# Tuning a minibinder against a bacterial hydrolase

The target is a bacterial hydrolase, or possibly one domain of it.

Target sequence: MLSLTPQNSIIALIDWQERLAAAMPPQVHARNLERTAVLLRAARLLEIPVLVTEQYPKGLGPTVPELREHLPPEVEPVAKLQFSAARVPDFAGALTTSGRSHVVVVGMEAHVCVYQTARSLAEDEYAVHVPLNAVVSRHREDYMAAVGLYRQLGAVTTSVETVVFDWLRRAGTESFKTISGYLR

Starting binder, 66 residues: QGELSEEAEEEFERRMEEFDKLFDAVEKKEKSSKDDDDDDDAKELIREAISAFFSAAADYQQLQSR

A model of the two together, with the target as the first chain:
């Protein structure tokens, strides 16, 4: 289903970790980091839950502070060795408990953990949305392959602004005024 | 996260120690240099370290399937 609402949505923030980020193309990472921060700020205002994963944080480090600062303090990242977050029991349990049917998947790498998570979620009949300016890979060719795979999965390939405007529905509300300032 | 043999866990931990040492050495080189050529070398080494990390993770998962 294409329509996102604050009530049907949950964000999966996948492996946006310091040492992995260091391997990304710097200009792409900076742009997509800024867009992802906007998404999290909008979610915070609209009370949309966020699940966070970290791939082997002993090696790859923690979630970058630029995103962590926009999360509620009680959010604890789920550490994993599996590539698909949806195959990790603590993640899967939290997702089920949320009662949310639409998962906005963001993170790194677009073609590894993001793709495998999106694939698992689609198999589990979640409505998957992937904002293409909130995912990153080390190499352009892998990123472009991932975009094609998301479409083959039946995931909605979208953008941060598209997701946020889906949530907001109309101009003129206080939330719209605040969040539209983040988007500029 | 599954149960793995002690041999698979030891090999994974050994490769993670090598990854950590490589990444630390690259971070020190990056911080001590202002040269653009050194910057490009450091970024390539970081990417190689990340590739080695995922290779180790994939091998670890392969051993789980046996």
């Amino acid at each position: 289903m294409l329509s996102l609402t604050p009530q049907n949505s949950i964000i999966a923030l996948i492996d946006w970790q310091e040492r992995l980020a260091a391997a990304m193309p710097p200009q792409v990472h900076a742009r997509n980091l800024e867009r992802t921060a906007v998404l999290l700020r909008a979610a915070r205002l609209l009370e949309i839950p966020v699940l966070v994963t970290e791939q082997y944080p002993k090696g790859l480090g923690p979630t970058v502070p630029e995103l962590r600062e926009h999360l509620p303090p009680e959010v604890e990242p789920v550490a994993k060795l599996q590539f698909s977050a949806a195959r990790v029991p603590d993640f899967a349990g939290a997702l089920t408990t949320s009662g949310r049917s639409h998962v906005v998947v963001v993170g790194m790498e677009a073609h590894v953990c993001v793709y495998q998570t999106a694939r698992s979620l689609a198999e589990d009949e979640y409505a998957v949305h992937v904002p293409l300016n909130a995912v990153v890979s080390r190499h352009r060719e892998d990123y472009m392959a991932a975009v094609g795979l998301y479409r083959q999965l039946g995931a909605v390939t979208t953008s941060v602004e598209t997701v946020v405007f889906d949530w907001l529905r109309r101009a003129g509300t206080e939330s719209f005024k605040t969040i539209s300032g983040y988007l500029r | 996260q599954g149960e793995l043999s002690e041999e698979a866990e030891e090999e994974f931990e050994r490769r993670m120690e090598e990854f950590d040492k490589l990444f630390d050495a690259v971070e020190k080189k990056e911080k001590s240099s202002k040269d653009d050529d050194d910057d490009d070398d450091a970024k390539e080494l970081i990417r190689e370290a990340i590739s080695a990390f995922f290779s180790a993770a994939a091998d670890y998962q392969q051993l789980q399937s046996r």

The target's site includes helical residues (Arg19, Leu20, Ala22, Ala23, Gly59, Leu60), Gln55 on a strand, and loop residues (Tyr56, Leu81, Phe83, Arg138). Two binder helices face it.

All structures and outcomes here are computed predictions, not measurements. Each step makes one or two swaps in the parent, the best binder so far, and is compared with that parent.

## Step 1: I46K

Binder Ile46, on helix 2, rests against target Ala22 and Ala23. Does I46K compromise binding?

Prediction: No, it's an improvement, and I46K is carried forward. Lysine keeps both contacts, probably through its hydrocarbon stem. Elsewhere, binder Glu27 gains a salt bridge to target Arg19, and binder Arg47's backbone a hydrogen bond to target Arg138, so the benefit may be indirect.

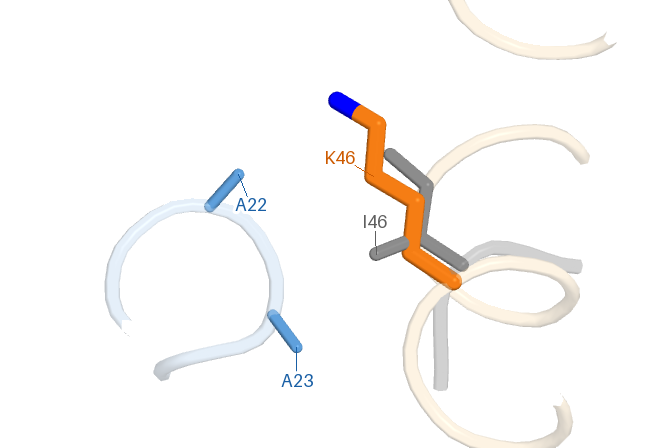
I46K beside Ala22 and Ala23, with the old side chain gray, the new one orange and target residues blue. These views use one predicted model apiece and draw its polar contacts as dashes; the description keeps to bonds found in a majority of the models.

## Step 2: E13A and F53W

Binder Glu13, on helix 1, has no steady contact; Phe53, on helix 2, lies against target Gln55, Tyr56 and Leu60. If we introduce E13A and F53W, does binding go down?

Prediction: Yes, it drops, and the parent stays. Tryptophan touches the same residues and alanine still makes no steady contact, leaving the loss unexplained.

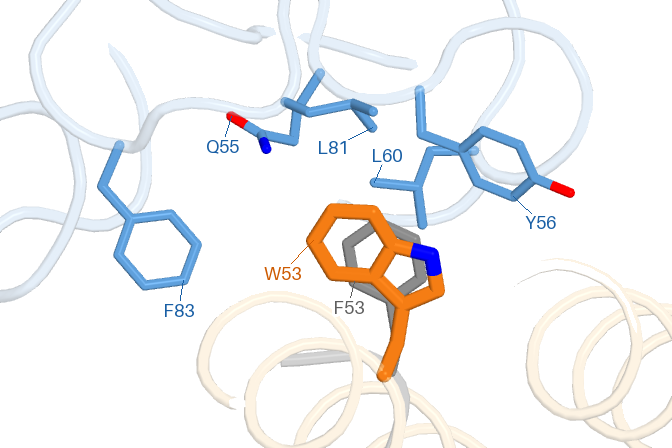
F53W with target Gln55, Tyr56 and Leu60.

## Step 3: F53W and Y60F

Binder Phe53 meets target Gln55, Tyr56 and Leu60, while Tyr60, further along helix 2, leans on target Leu81. Would binding be better or worse after F53W and Y60F?

Prediction: Much worse, with no reliable bound arrangement. Both tryptophan variants fare poorly, hinting at excess bulk, but losing tyrosine's hydroxyl could also contribute.

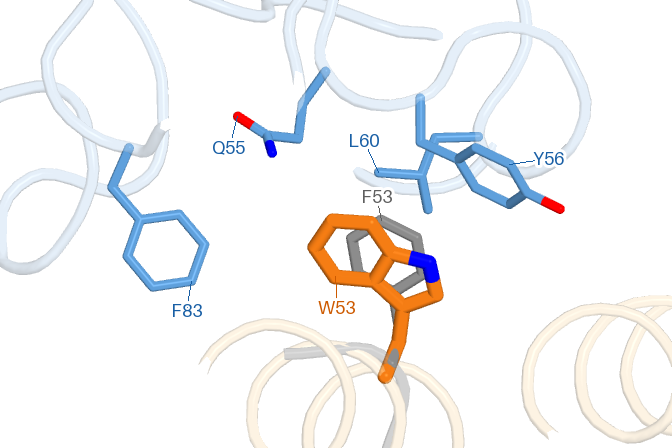
F53W near target Gln55, Tyr56, Leu60 and Phe83.

## Step 4: I50M and F53H

Binder Ile50, on helix 2, touches target Leu20 and Arg138; Phe53 covers target Gln55, Tyr56 and Leu60. Do I50M and F53H compromise binding?

Prediction: Yes, severely, and the binder's placement becomes uncertain. Histidine's polar ring may sit poorly beside target Leu60, though this pair cannot separate the swaps.

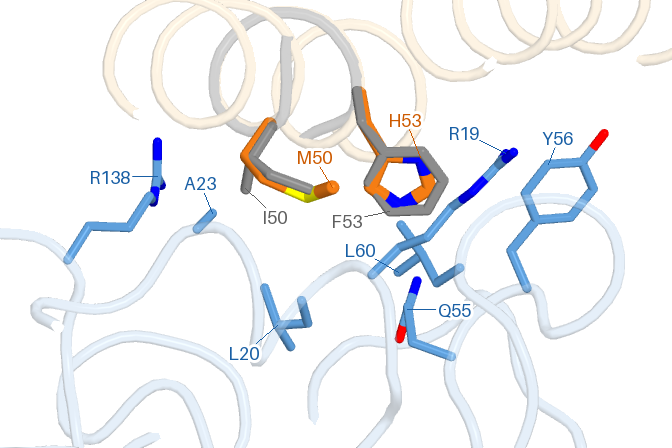
I50M and F53H among target Leu20, Gln55, Tyr56, Leu60 and Arg138.

## Step 5: F19N

Binder Phe19, on helix 1, lies over target Gly59 and Leu60. If we introduce F19N, does binding go down?

Prediction: Yes, it drops sharply, and no dependable complex emerges. A small polar amide is probably a poor replacement for a ring covering this nonpolar patch.

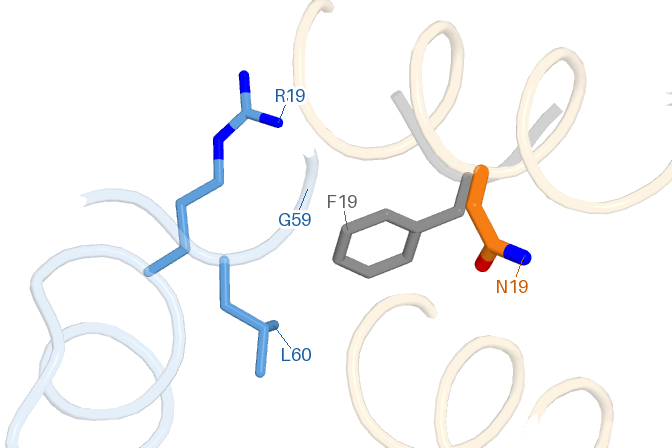
F19N, laid onto the parent's pose, near target Arg19, Gly59 and Leu60.

## Step 6: F23M and Q61N

Binder Phe23, on helix 1, presses against target Arg19. Gln61, on helix 2, hydrogen-bonds to target Leu81's backbone and touches target Gln82. Would binding be better or worse after F23M and Q61N?

Prediction: Better, and both swaps join the parent. Methionine keeps the arginine contact, asparagine keeps the hydrogen bond but leaves Gln82, and binder Phe54 gains contact with target Leu20. The helices may settle more snugly, but neither swap can be credited alone.

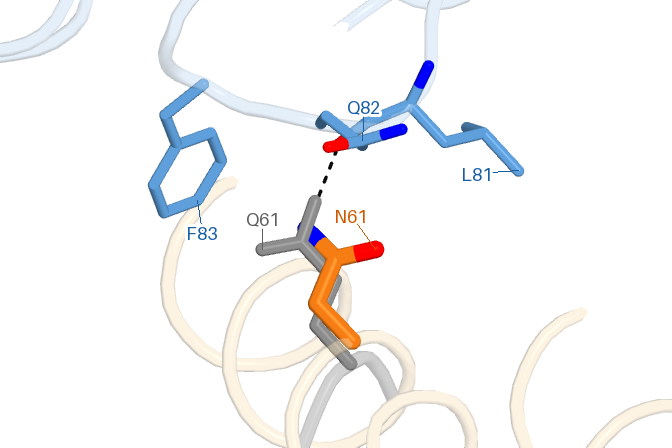
Q61N beside target Leu81, Gln82 and Phe83.

## Step 7: F12Y and A58W

Binder Phe12, on helix 1, nestles against target Tyr56 and Leu81; Ala58, on helix 2, touches target Phe83. Do F12Y and A58W compromise binding?

Prediction: Yes, heavily, so the parent stays. Tyrosine only grazes its two partners, while tryptophan still meets Phe83. The added hydroxyl or tryptophan's bulk could be displacing this end of the binder.

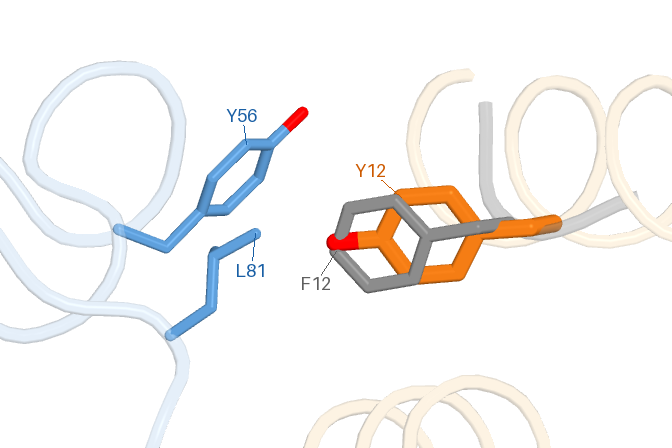
F12Y with target Tyr56 and Leu81.

## Step 8: E13Y and I50S

Binder Glu13 now brushes target Tyr56, and Ile50 sits against target Leu20 and Arg138. If we introduce E13Y and I50S, does binding go down?

Prediction: Yes, steeply, with no trustworthy placement. Serine plausibly leaves a gap where a hydrophobic side chain sat, although the new tyrosine may share responsibility.

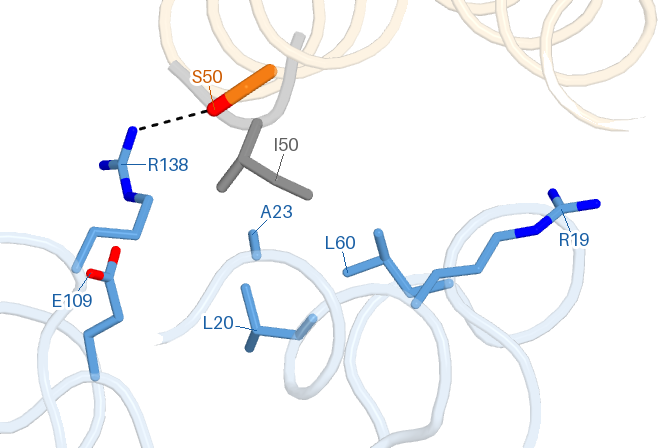
I50S near target Leu20, Ala23 and Arg138.

## Step 9: D24W and S51V

Binder Asp24, on helix 1, forms a salt bridge with target Arg19; Ser51, on helix 2, hydrogen-bonds to target Arg138. Would binding be better or worse after D24W and S51V?

Prediction: Worse, apparently. Both replacements merely skim their arginines, and binder Arg47's backbone bond to target Arg138 disappears. New contacts from binder Lys46 and Phe54 seem insufficient to offset the lost polar partners.

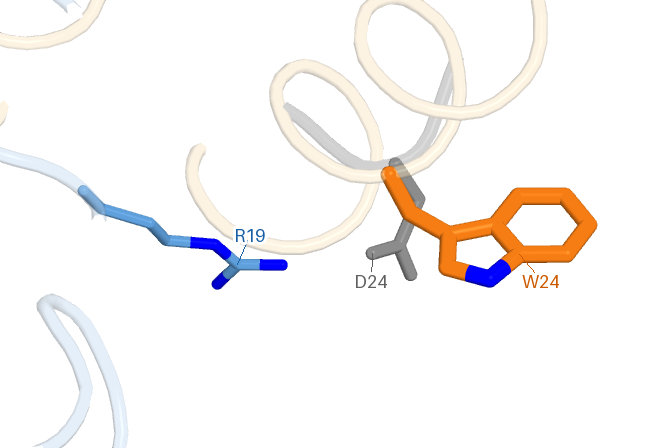
D24W beside target Arg19.

## Step 10: F53L

Binder Phe53 spans target Gln55, Tyr56 and Leu60. Does F53L compromise binding?

Prediction: Yes, it does, and the parent stays. Leucine reaches only Leu60, while binder Phe54 picks up target Gln55 and Leu60. The packing is rearranged, but these contacts alone do not establish why it fares worse.

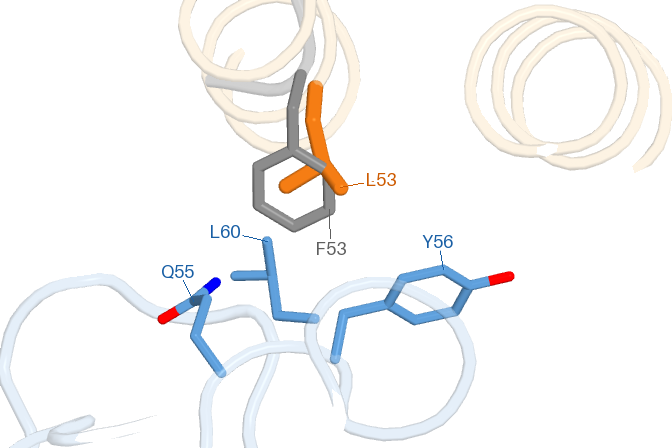
F53L with target Gln55, Tyr56 and Leu60.

## Step 11: I50M

Binder Ile50 contacts target Leu20 and Arg138. If we introduce I50M alone, does binding go down?

Prediction: No, it holds about steady, and the parent is retained. Methionine also reaches target Arg19 and Leu60, without evident benefit. This suggests that step 4's loss came from F53H or the combination, although the parent has since changed.

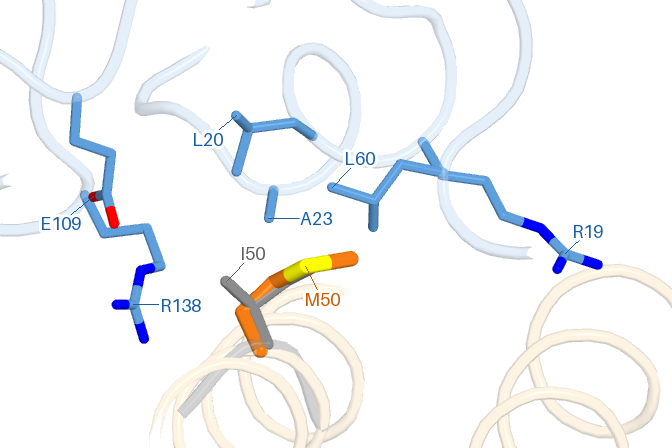
I50M among target Arg19, Leu20, Leu60 and Arg138.

## Step 12: K43L

Binder Lys43, on helix 2, touches target Pro26. Would binding be better or worse after K43L?

Prediction: Better, and K43L is carried forward. Leucine keeps Pro26 and adds target Ala23, nonpolar neighbours that probably suit it better than they suit lysine. Binder Arg47 gains a hydrogen bond to target Arg138's backbone, while binder Ser51 loses its bond to that arginine.

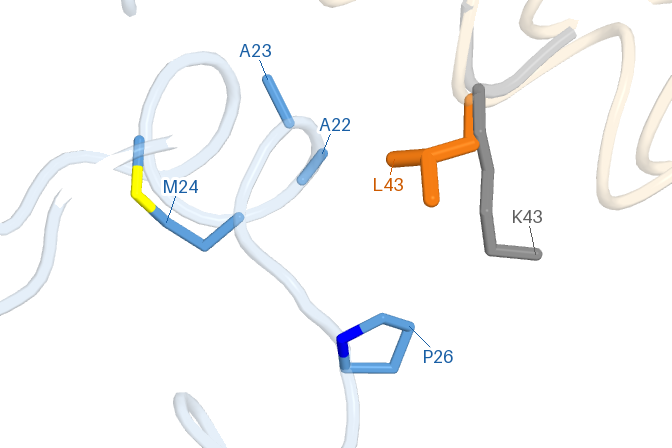
K43L beside target Ala23 and Pro26.

## Step 13: R47M and F53S

Binder Arg47, on helix 2, rests on target Ala23 and Arg138 and hydrogen-bonds to both backbones. Phe53 meets target Gln55, Tyr56 and Leu60. Do R47M and F53S compromise binding?

Prediction: No, the variant roughly matches the parent, which stays. Methionine preserves the packing and its own backbone's bond to Arg138, serine scarcely reaches Leu60, and binder Lys46 gains a bond to target Ala22's backbone. Why serine is tolerated when leucine was not is unclear; R47M or the newer parent might compensate.

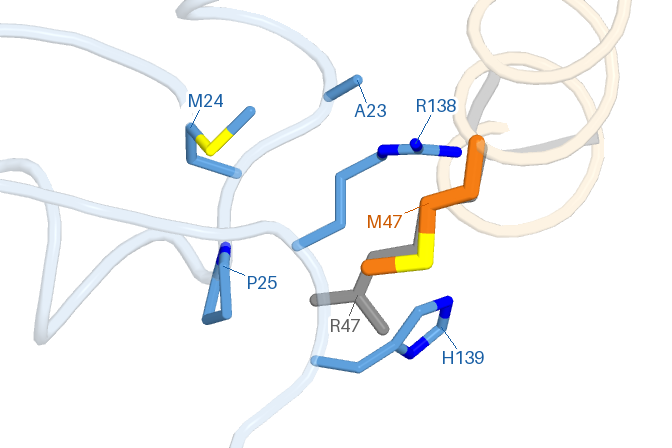
R47M near target Ala23, Arg138 and His139.

## Step 14: R47A

Binder Arg47 bonds to the backbones of target Ala23 and Arg138, and its own backbone also bonds to Arg138. If we introduce R47A, does binding go down?

Prediction: No, it stays about level, and the parent is unchanged. Alanine still touches Arg138 and keeps its own backbone bond. Binder Lys46 and Ser51 gain hydrogen bonds to target Ala22 and Arg138 respectively, perhaps making the long side chain dispensable.

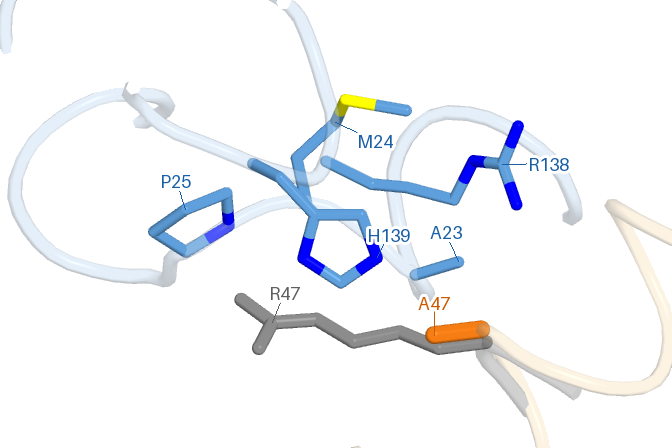
R47A near target Ala23, Arg138 and His139.

## Step 15: F19V and F53Y

Binder Phe19 covers target Gly59 and Leu60; Phe53 lies against target Gln55, Tyr56 and Leu60. Would binding be better or worse after F19V and F53Y?

Prediction: Worse, apparently. Tyrosine keeps the packing and adds a hydrogen bond to Gln55, but valine makes no steady contact. Given step 5, losing the ring at position 19 is the likelier cause.

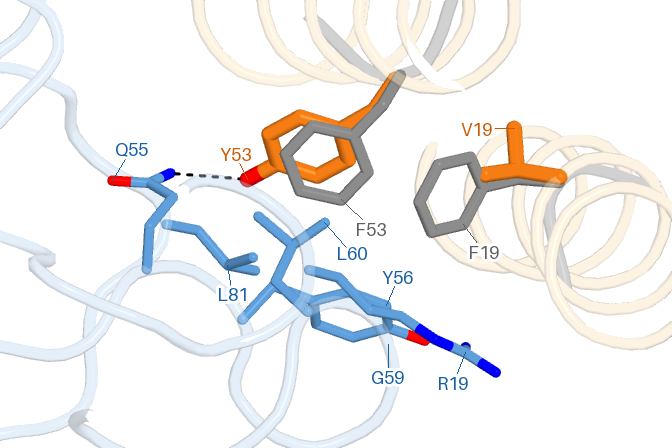
F19V and F53Y around target Gln55, Tyr56, Gly59 and Leu60.

## Step 16: K46E

Binder Lys46 leans on target Ala22. Does K46E compromise binding?

Prediction: Yes, greatly, and no reliable complex forms in the model. Isoleucine and lysine were both accommodated, so glutamate's negative charge or shorter hydrocarbon stem may be the problem.

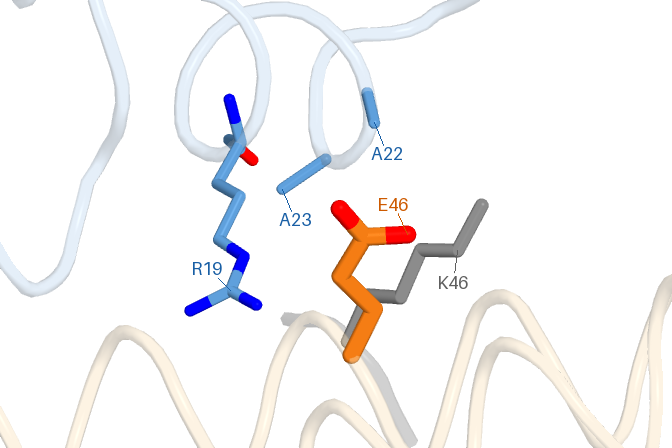
K46E near target Arg19, Ala22 and Ala23.

## Step 17: R47Q and I50F

Binder Arg47 hydrogen-bonds to target Ala23 and Arg138, and Ile50 touches target Leu20 and Arg138. If we introduce R47Q and I50F, does binding go down?

Prediction: No, it goes up, and both swaps are kept. Glutamine preserves the hydrogen bonds and also meets target His139; phenylalanine additionally reaches target Arg19, Ala23 and Leu60. Binder Ser51 regains its bond to target Arg138, while binder Phe19 leaves target Gly59. The broad ring may fill this space better, but neither swap is tested alone.

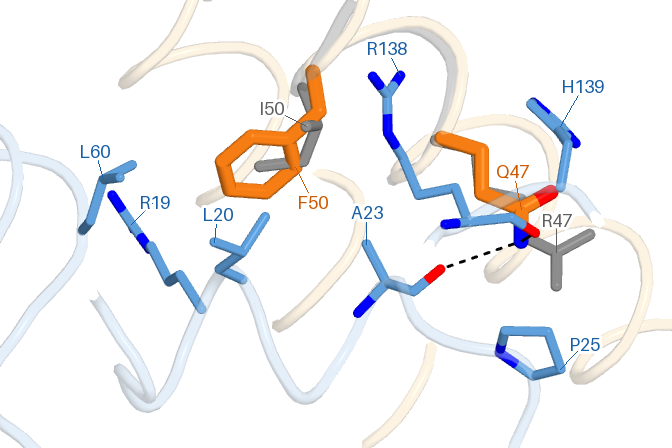
R47Q and I50F among target Arg19, Leu20, Ala23, Leu60, Arg138 and His139.

## Step 18: M23W

Binder Met23 lies against target Arg19. Would binding be better or worse after M23W?

Prediction: Much worse, so the parent stays. Tryptophan adds target Ala22, and some contacts appear elsewhere, but binder Asp20 and Asp24 both lose their salt bridges to Arg19, and binder Leu43 leaves target Ala23. The bulky ring probably crowds the arginine away from its acidic partners.

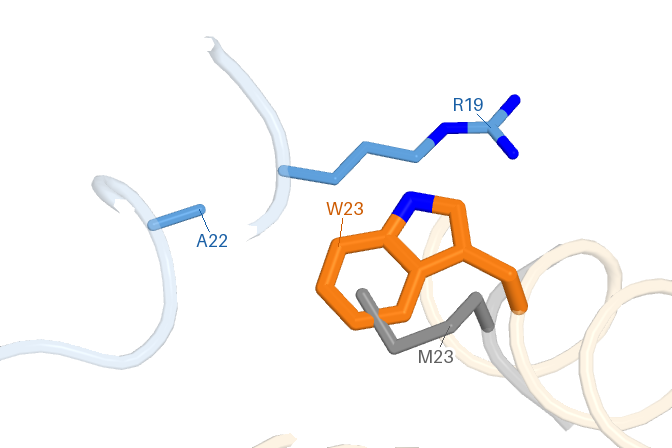
M23W beside target Arg19 and Ala22.

## The best design overall

The design from step 17 carries F23M, K43L, I46K, R47Q, I50F and Q61N. It is predicted to bind far better than the starting binder, with a confidently modelled interface.

Final sequence: QGELSEEAEEEFERRMEEFDKLMDAVEKKEKSSKDDDDDDDALELKQEAFSAFFSAAADYNQLQSR

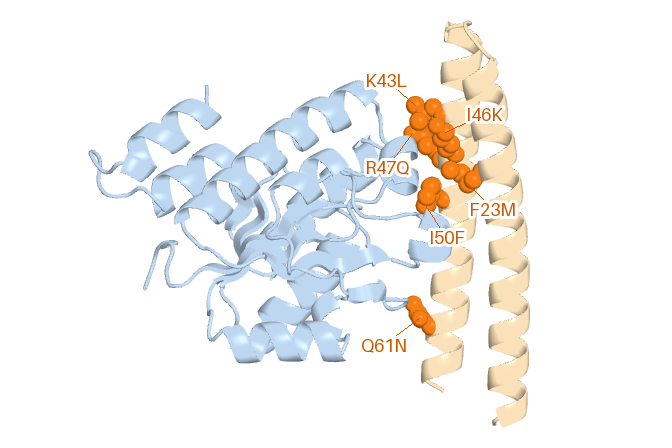
The whole final complex, with the target pale blue, the binder pale orange and side chains that differ from the start as orange spheres.

## What this target wants

The predictions favor hydrophobic coverage: binder Phe19 on target Leu60, Phe50 between target Leu20 and Arg138, and Leu43 by target Ala23. Binder Phe12 and Phe53 meet target Tyr56, and Phe54 meets target Phe83. Phenylalanine is the safest choice at position 53, although one serine variant holds level.

They also favor acidic binder residues at 20, 24 and 27 around target Arg19, with a flexible methionine at 23. Lysine suits binder position 46. Position 47 is tolerant, perhaps because its backbone bonds to target Arg138, while binder Ser51 and Asn61 supply hydrogen bonds to target Arg138 and Leu81.

In the binder, the predictions argue against small or polar residues at 19, glutamate at 46, leucine at 53 and tryptophan at 23. Serine at 50, histidine at 53 and tryptophan at 24, 53 or 58 are also suspect, though each is tested only alongside another swap.